The starting design is a 94-residue minibinder that lays its third and fourth helices, and the loop between them, against part of a response regulator receiver sensor signal transduction histidine kinase from Oscillatoriales.

Target sequence: MNQDIISSHSNLLIVDDEPDNIRVLSALLNQQGYYVRKAINAPMAMIAIESLKPDVILLDIRMPGVNGYELCRQLKSNLETHEIPIIFISALNQIEDIMQAFSAGGVDYITKPFKVDEVLARVKNQLTICNLKKKLMEQNQQLLQQN

Starting binder: SKNPLPKDPAEFLANIRKALGGNEDDLPDEFSEAQKKLLAELLQVISPESYDEFVEVFKQAKELRDKNPDKYAGVTNEALVDLMFALLRLYASR

In silico complex, binder last:
């Protein structure tokens, strides 16, 4: 029970306006045991984030209205959400587009068409970093309580 | 190829610093163990031609940040390393 709860409690948010991308990514990530939520635009993504803070966001750059760069900047400017790692996905691969993704606060960048193994490895990497940071914060709090 | 494939992470860092003009303070002295493992894997599969292209594109990224510090203020030194690995992965997958 506790092992299943721990492995299934990593929660991901996919933000992409293309239904085929959402369907493929959701199926892949659900098969890994992650809890996967979906948003087709930035307002829906904000509602999902406010409802339950995700551990990782997969964020498409091109969306109508608020694009992926703008949404990322909004999340990074908010103390409640600025720590959430954001992996951009996009068909764009010019160096200026990649620079803009990292300037907005992204931690990784995946081009389309994406490879399954690459997506899974990058998500797992960010979840591993997230879990190590959480463990360090717990240890620091234990030390402060002893002192 | 113009850039020989490095044998290990320390040689990789030295070679990248040399390509950027030496004395590059924006790069770490040493990678984390996870980064070293990833680097070793990527260097085993990247062609010399793709590695040359990676080096040139990373130089362009660094120059873009240097010449446009306000535009790319969000590209911290940590983000620059993340960008470097993202580029290396892109060129290794070709």
């Amino acid at each position: 029970m506790n092992q299943d709860i721990i492995s299934s409690h990593s929660n991901l948010l996919i933000v992409d306006d293309e239904p085929d991308n959402i369907r493929v990514l959701s199926a892949l990530l659900n098969q890994q045991g992650y809890y996967v939520r979906k948003a087709i635009n930035a307002p829906m993504a904000m509602i999902a984030i406010e409802s339950l803070k995700p551990d990782v966001i997969l964020l498409d750059i091109r969306m109508p209205g608020v694009n992926g760069y703008e949404l990322c900047r909004q999340l990074k400017s908010n103390l409640e959400t600025h720590e959430i790692p954001i992996i951009f996905i996009s068909a764009l691969n010019q160096i200026e587009d990649i620079m803009q993704a990292f300037s907005a606060g992204g931690v990784d960048y995946i081009t389309k068409p994406f490879k399954v193994d690459e997506v899974l490895a990058r998500v797992k990497n960010q979840l591993t970093i997230c879990n190590l940071k959480k463990k360090l914060m717990e240890q620091n709090q234990q030390l402060l309580q002893q002192n | 190829s113009k850039n020989p494939l490095p044998k290990d992470p320390a040689e990789f860092l030295a070679n990248i610093r040399k390509a950027l003009g030496g004395n590059e303070d924006d790069l770490p002295d040493e990678f984390s163990e996870a980064q070293k493992k990833l680097l070793a894997e990527l260097l085993q599969v990247i062609s010399p031609e793709s590695y040359d292209e990676f080096v040139e594109v990373f130089k362009q990224a660094k120059e873009l940040r240097d010449k446009n510090p306000d535009k790319y203020a969000g590209v911290t030194n940590e983000a620059l390393v993340d960008l470097m690995f993202a580029l290396l992965r892109l060129y290794a997958s070709r």

Every structure here, and every gain, loss or tie, is computed rather than measured. The binder's third helix rests on target Ile95, Glu96 and Met99, and its loop reaches target Met99 and Ser103. Its fourth helix covers target Phe102 and extends toward the charged target residues Asp108 and Arg122. Each mutant is made from, and compared with, the best design so far, called the baseline.

The first mutant changes leucine 83 to tryptophan in the fourth helix, where the leucine lies against target Phe102. Predicted affinity falls sharply. No reliable bound arrangement emerges, perhaps because the double ring is too large to fit.

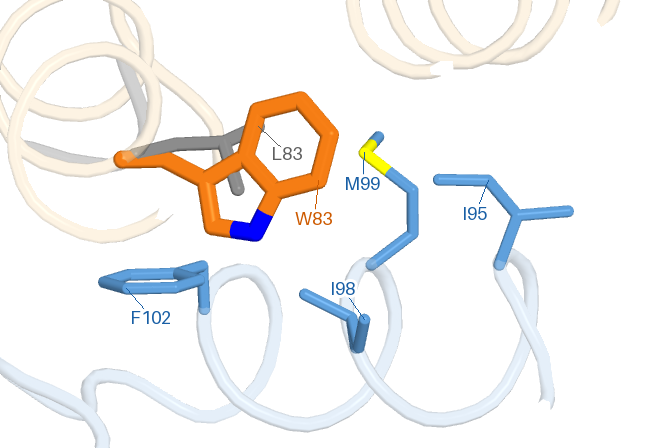
Leucine 83 (gray) to tryptophan (orange), with target Ile95, Ile98, Met99 and Phe102 in blue. Here and below, any dashes link polar atoms that lie close in one sampled model; the text counts only contacts that most of the models share.

One turn earlier, the binder grazes target Phe102, and the change is alanine 79 to tyrosine. This would seem to leave computed affinity much lower. The binder cannot be placed with confidence, suggesting that a rigid ring has no room here.

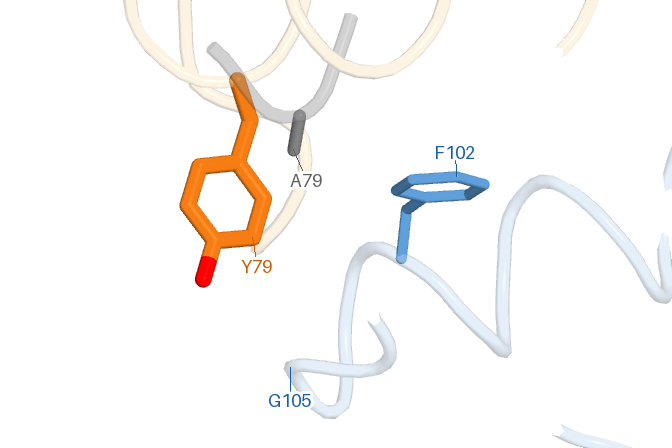
Alanine 79 to tyrosine, with target Phe102 and Gly105.

The binder is next altered from aspartate 82 to serine, at another contact with target Phe102. Its predicted grip stays about as it was, and the baseline stands. Serine meets the same ring, so the negative charge appears dispensable.

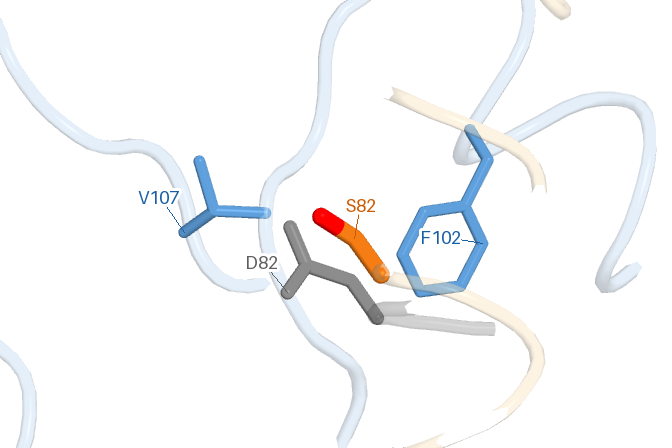
Aspartate 82 to serine, with target Phe102 and Val107.

Changing leucine 87 to glutamine replaces a fourth-helix side chain resting on target Ile95. Modelled binding deteriorates against the baseline. Glutamine only brushes target Ile98, although binder Val75 and Leu83 gain contact with target Met99. A polar amide probably suits this greasy patch poorly.

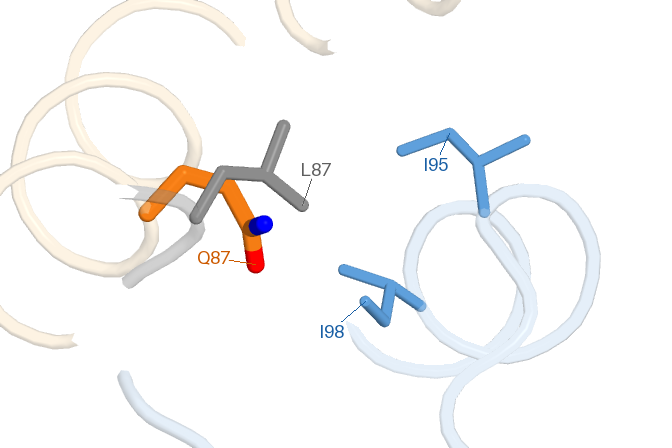
Leucine 87 to glutamine, with target Ile95 and Ile98.

In the third helix, valine 57 to alanine shortens a side chain that presses on target Ile95. With this change, the binder is predicted to grip far better, and the mutant becomes the baseline. Alanine scarcely reaches that isoleucine, so the gain may come from relieved crowding, or from alanine's greater preference for helices.

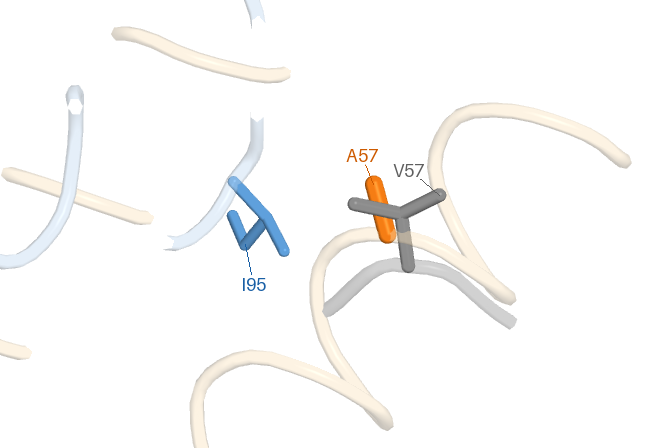
Valine 57 to alanine, with target Ile95.

Arginine 89 to proline replaces a fourth-helix residue that forms a salt bridge with target Asp108 and leans on the like-charged target Arg122. Predicted affinity drops steeply. Proline hardly meets Arg122, while binder Leu83 picks up target Ile98. The lost bridge and proline's disruption of the helix could both contribute.

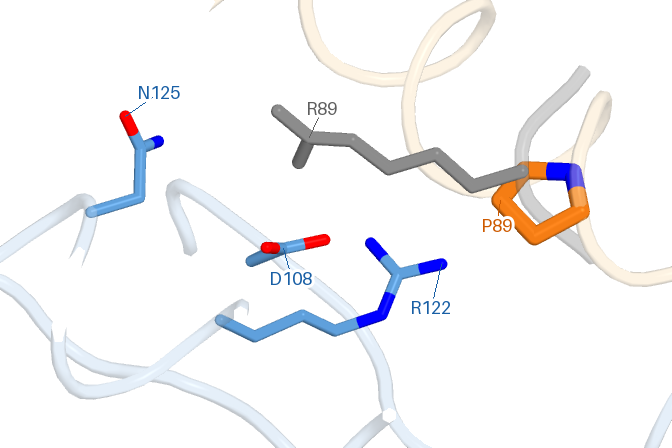
Arginine 89 to proline, with target Asp108, Arg122 and Asn125.

Leucine 83 to proline revisits the contact with target Phe102. Affinity appears lower in the prediction. Proline touches target Met99 and Phe102, and binder Tyr72, Leu80 and Arg89 gain contacts with target Ser103, Met99 and Glu118, respectively. Proline cannot donate a backbone hydrogen bond, and the cost to the helix likely outweighs these additions.

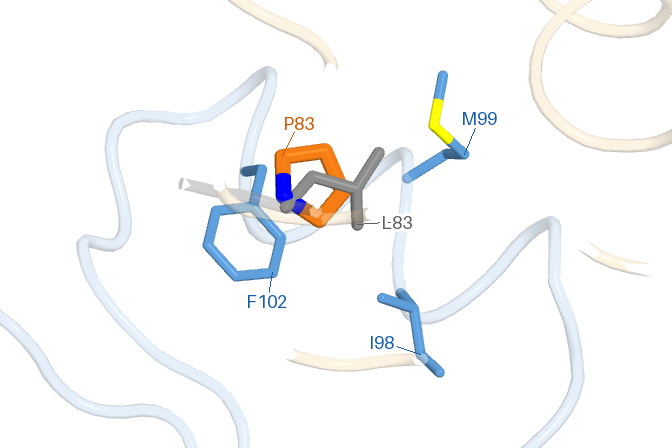
Leucine 83 to proline, with target Ile98, Met99 and Phe102.

Late in the fourth helix, leucine 90 to tyrosine alters a residue that skims target Ile98, Tyr109, Thr111, Glu118 and Arg122. The modelled grip loosens. Tyrosine hydrogen-bonds to target Asn93, and binder Leu83 reaches target Ile98, but these may not repay the cost of accommodating the ring.

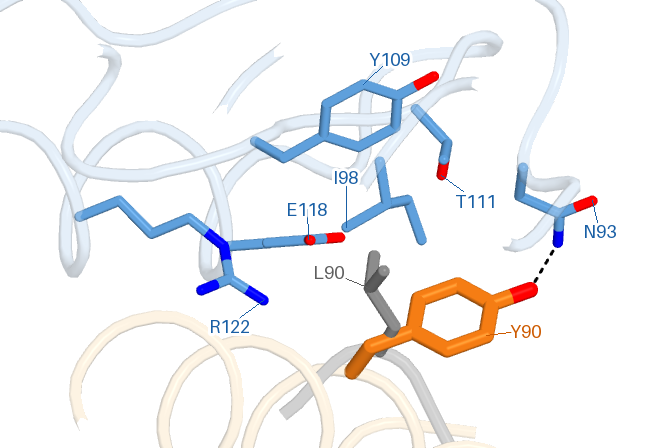
Leucine 90 to tyrosine, with target Asn93, Ile98, Tyr109, Thr111, Glu118 and Arg122.

Alanine 61 to leucine enlarges a third-helix residue nestled against target Ile95 and Met99. Computed binding deteriorates greatly versus the baseline. No trustworthy complex results, and a plausible reading is that leucine props the surfaces apart.

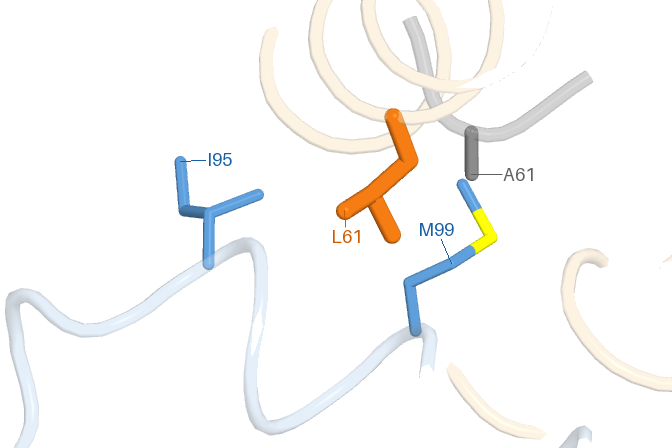
Alanine 61 to leucine, with target Ile95 and Met99.

Arginine 89 to glutamate reverses the charge that pairs with target Asp108 beside target Arg122. With it, the binder is expected to grip far worse. Glutamate bridges to Arg122 but sits near the negative Asp108, which suggests that complementing the target's acid matters more.

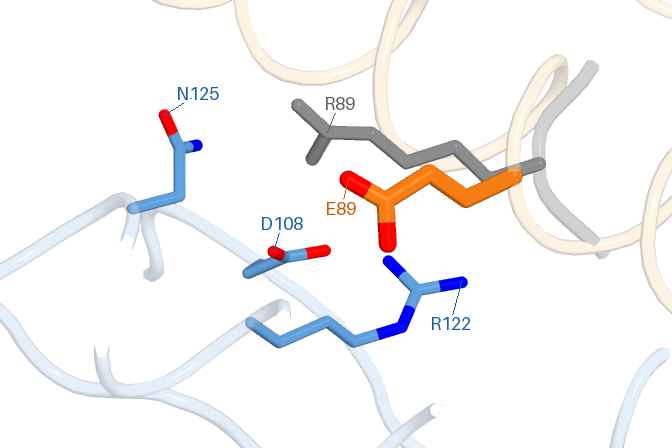
Arginine 89 to glutamate, with target Asp108, Arg122 and Asn125.

Alanine 57 to phenylalanine puts a ring where the baseline just brushes target Ile95. Predicted affinity is far down. The ring contacts target Ile95 and Ile98, while binder Leu87 loses its hold on Ile95. As with valine, bulk here seems to hinder seating.

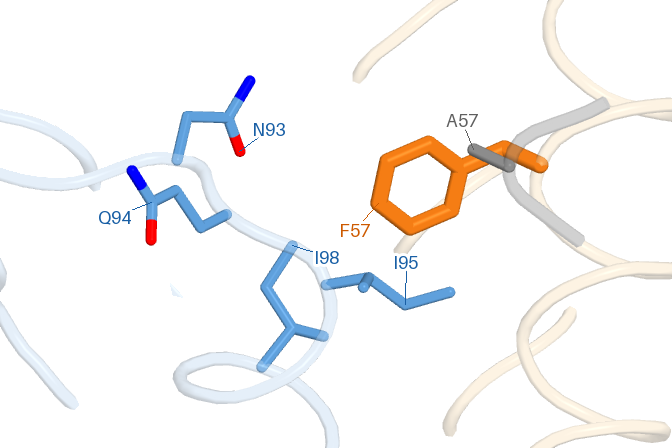
Alanine 57 to phenylalanine, with target Asn93, Gln94, Ile95 and Ile98.

Leucine 83 to valine trims the side chain lying on target Phe102. This would seem to leave computed affinity higher, and the change joins Ala57 in the baseline. Valine meets both target Met99 and Phe102. Binder Ala57 settles onto target Ile95 as binder Ala61 and Leu87 leave it, and binder Val75 gains target Met99. A compact hydrophobic residue may let the helices settle more comfortably.

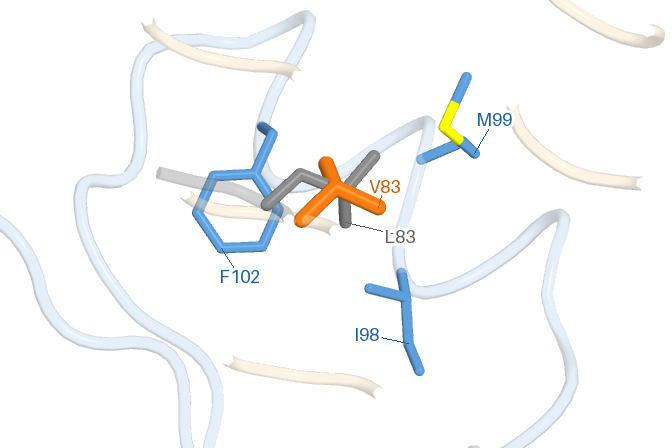
Leucine 83 to valine, with target Ile98, Met99 and Phe102.

This baseline is now altered from arginine 89 to glutamate. Here the arginine bridges target Asp108 and Glu118, hydrogen-bonds to the backbone of target Tyr109 and lies against target Arg122. The predicted grip is greatly loosened. Glutamate pairs with Arg122 but faces Glu118, and binder Val83 adds target Ile98. Again, the target's acids appear to call for a positive partner.

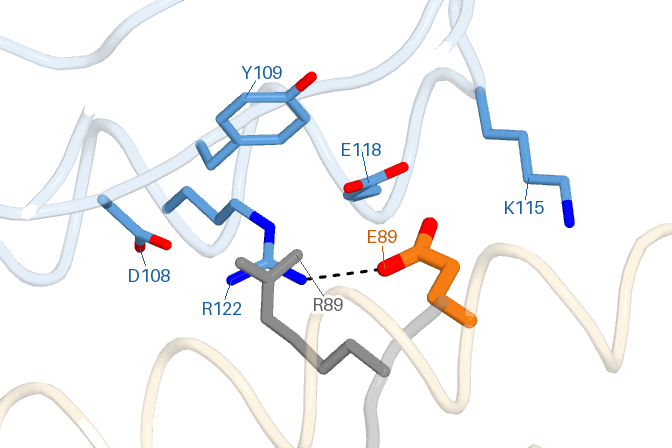
Arginine 89 to glutamate, with target Asp108, Tyr109, Lys115, Glu118 and Arg122.

Valine 83 to phenylalanine enlarges the residue touching target Met99 and Phe102. Modelled binding weakens relative to the baseline. The ring also reaches target Ile98, but binder Gln60 and Val75 lose target Ile95 and Met99, respectively. Extra bulk probably gains local contact at the expense of the wider fit.

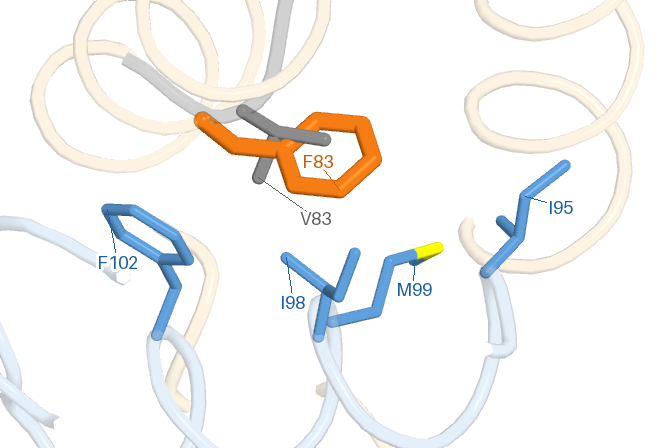
Valine 83 to phenylalanine, with target Ile95, Ile98, Met99 and Phe102.

Alanine 79 to lysine lengthens a side chain in glancing contact with target Phe102. With this change, the binder is predicted to grip about the same, and alanine stays. Lysine hydrogen-bonds to the backbone of target Gly106. Its flexible chain can presumably find room where tyrosine cannot.

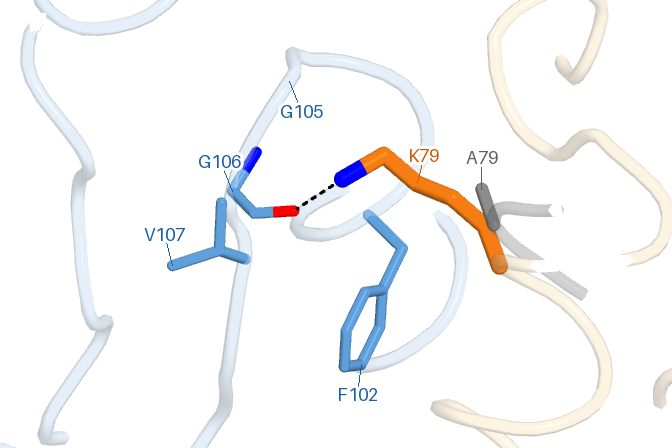
Alanine 79 to lysine, with target Phe102, Gly105, Gly106 and Val107.

Aspartate 82 to glycine removes a side chain resting on target Phe102. Predicted affinity goes up, and the change is carried forward. Glycine hardly touches the ring, but binder Ala79 now sits against it, while binder Leu64 loses target Met99. Since serine makes little difference on an earlier baseline, added room is a likelier cause than lost charge.

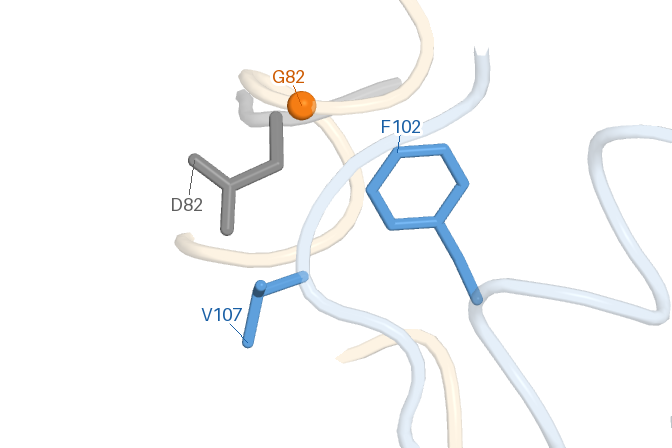
Aspartate 82 to glycine, with target Phe102 and Val107.

In the binder's loop, tyrosine 72 to lysine replaces a ring lying on target Met99. Computed affinity comes out much lower. Lysine finds no lasting partner, and the backbone hydrogen bond linking binder Lys71 to target Ser103 disappears. The tyrosine may both cover the methionine and position the loop.

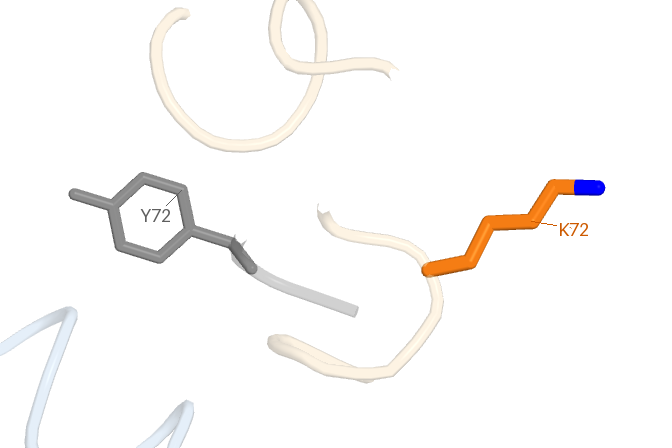
Tyrosine 72 to lysine, with the old binder laid onto the new pose and no target residue near enough to draw.

The same loop is altered from glycine 74 to alanine, where it lightly meets target Phe102 and Ser103. The expected grip remains much as it was, so glycine is kept. Alanine rests on target Ser103 and binder Leu64 regains target Met99, but these contacts bring no evident benefit.

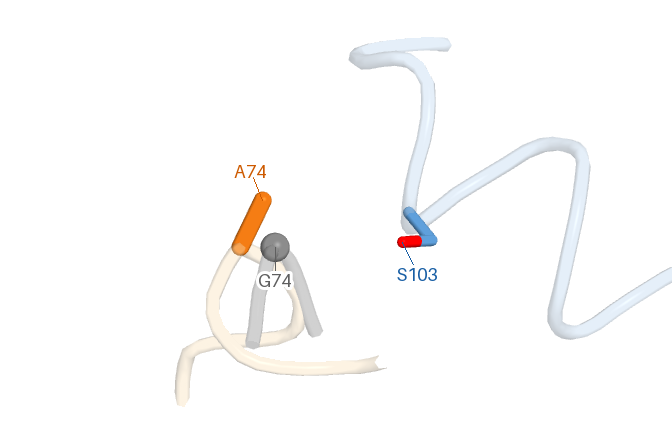
Glycine 74 to alanine, with target Ser103.

The best design combines valine 57 to alanine, leucine 83 to valine and aspartate 82 to glycine. It is predicted to bind far better than the start, with a confidently modelled interface.

Final binder: SKNPLPKDPAEFLANIRKALGGNEDDLPDEFSEAQKKLLAELLQVISPESYDEFVEAFKQAKELRDKNPDKYAGVTNEALVGVMFALLRLYASR

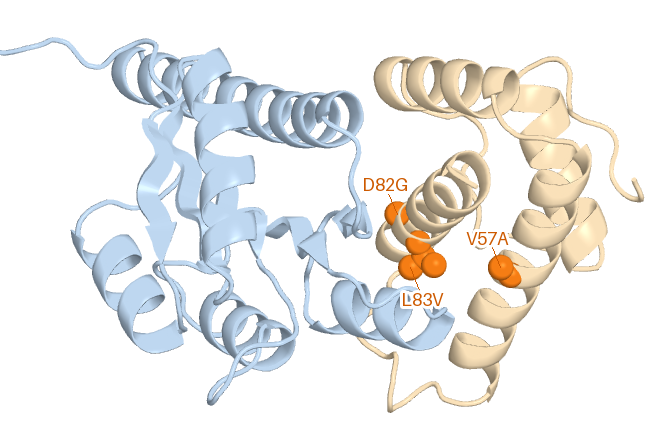
The final complex, with the target pale blue, the binder pale orange and the side chains that differ from the start as orange spheres.

Against this target, the predictions favor compact binder residues facing the hydrophobic surface of target Ile95, Ile98, Met99 and Phe102: alanine at 57 and 61, glycine at 82 and valine at 83, flanked by binder Ala79 and Ala86. They also favor keeping binder Tyr72 on target Met99, leucines at binder positions 87 and 90, and the positive binder Arg89 paired with target Asp108 and Glu118.

In the binder, they argue against aromatic rings at 57, 79, 83 and 90, leucine at 61, lysine at 72, glutamine at 87, a negative charge at 89, and proline at 83 or 89. Added contacts alone are a poor guide to predicted affinity, and this surface seems to reward leaving room for the target's own side chains.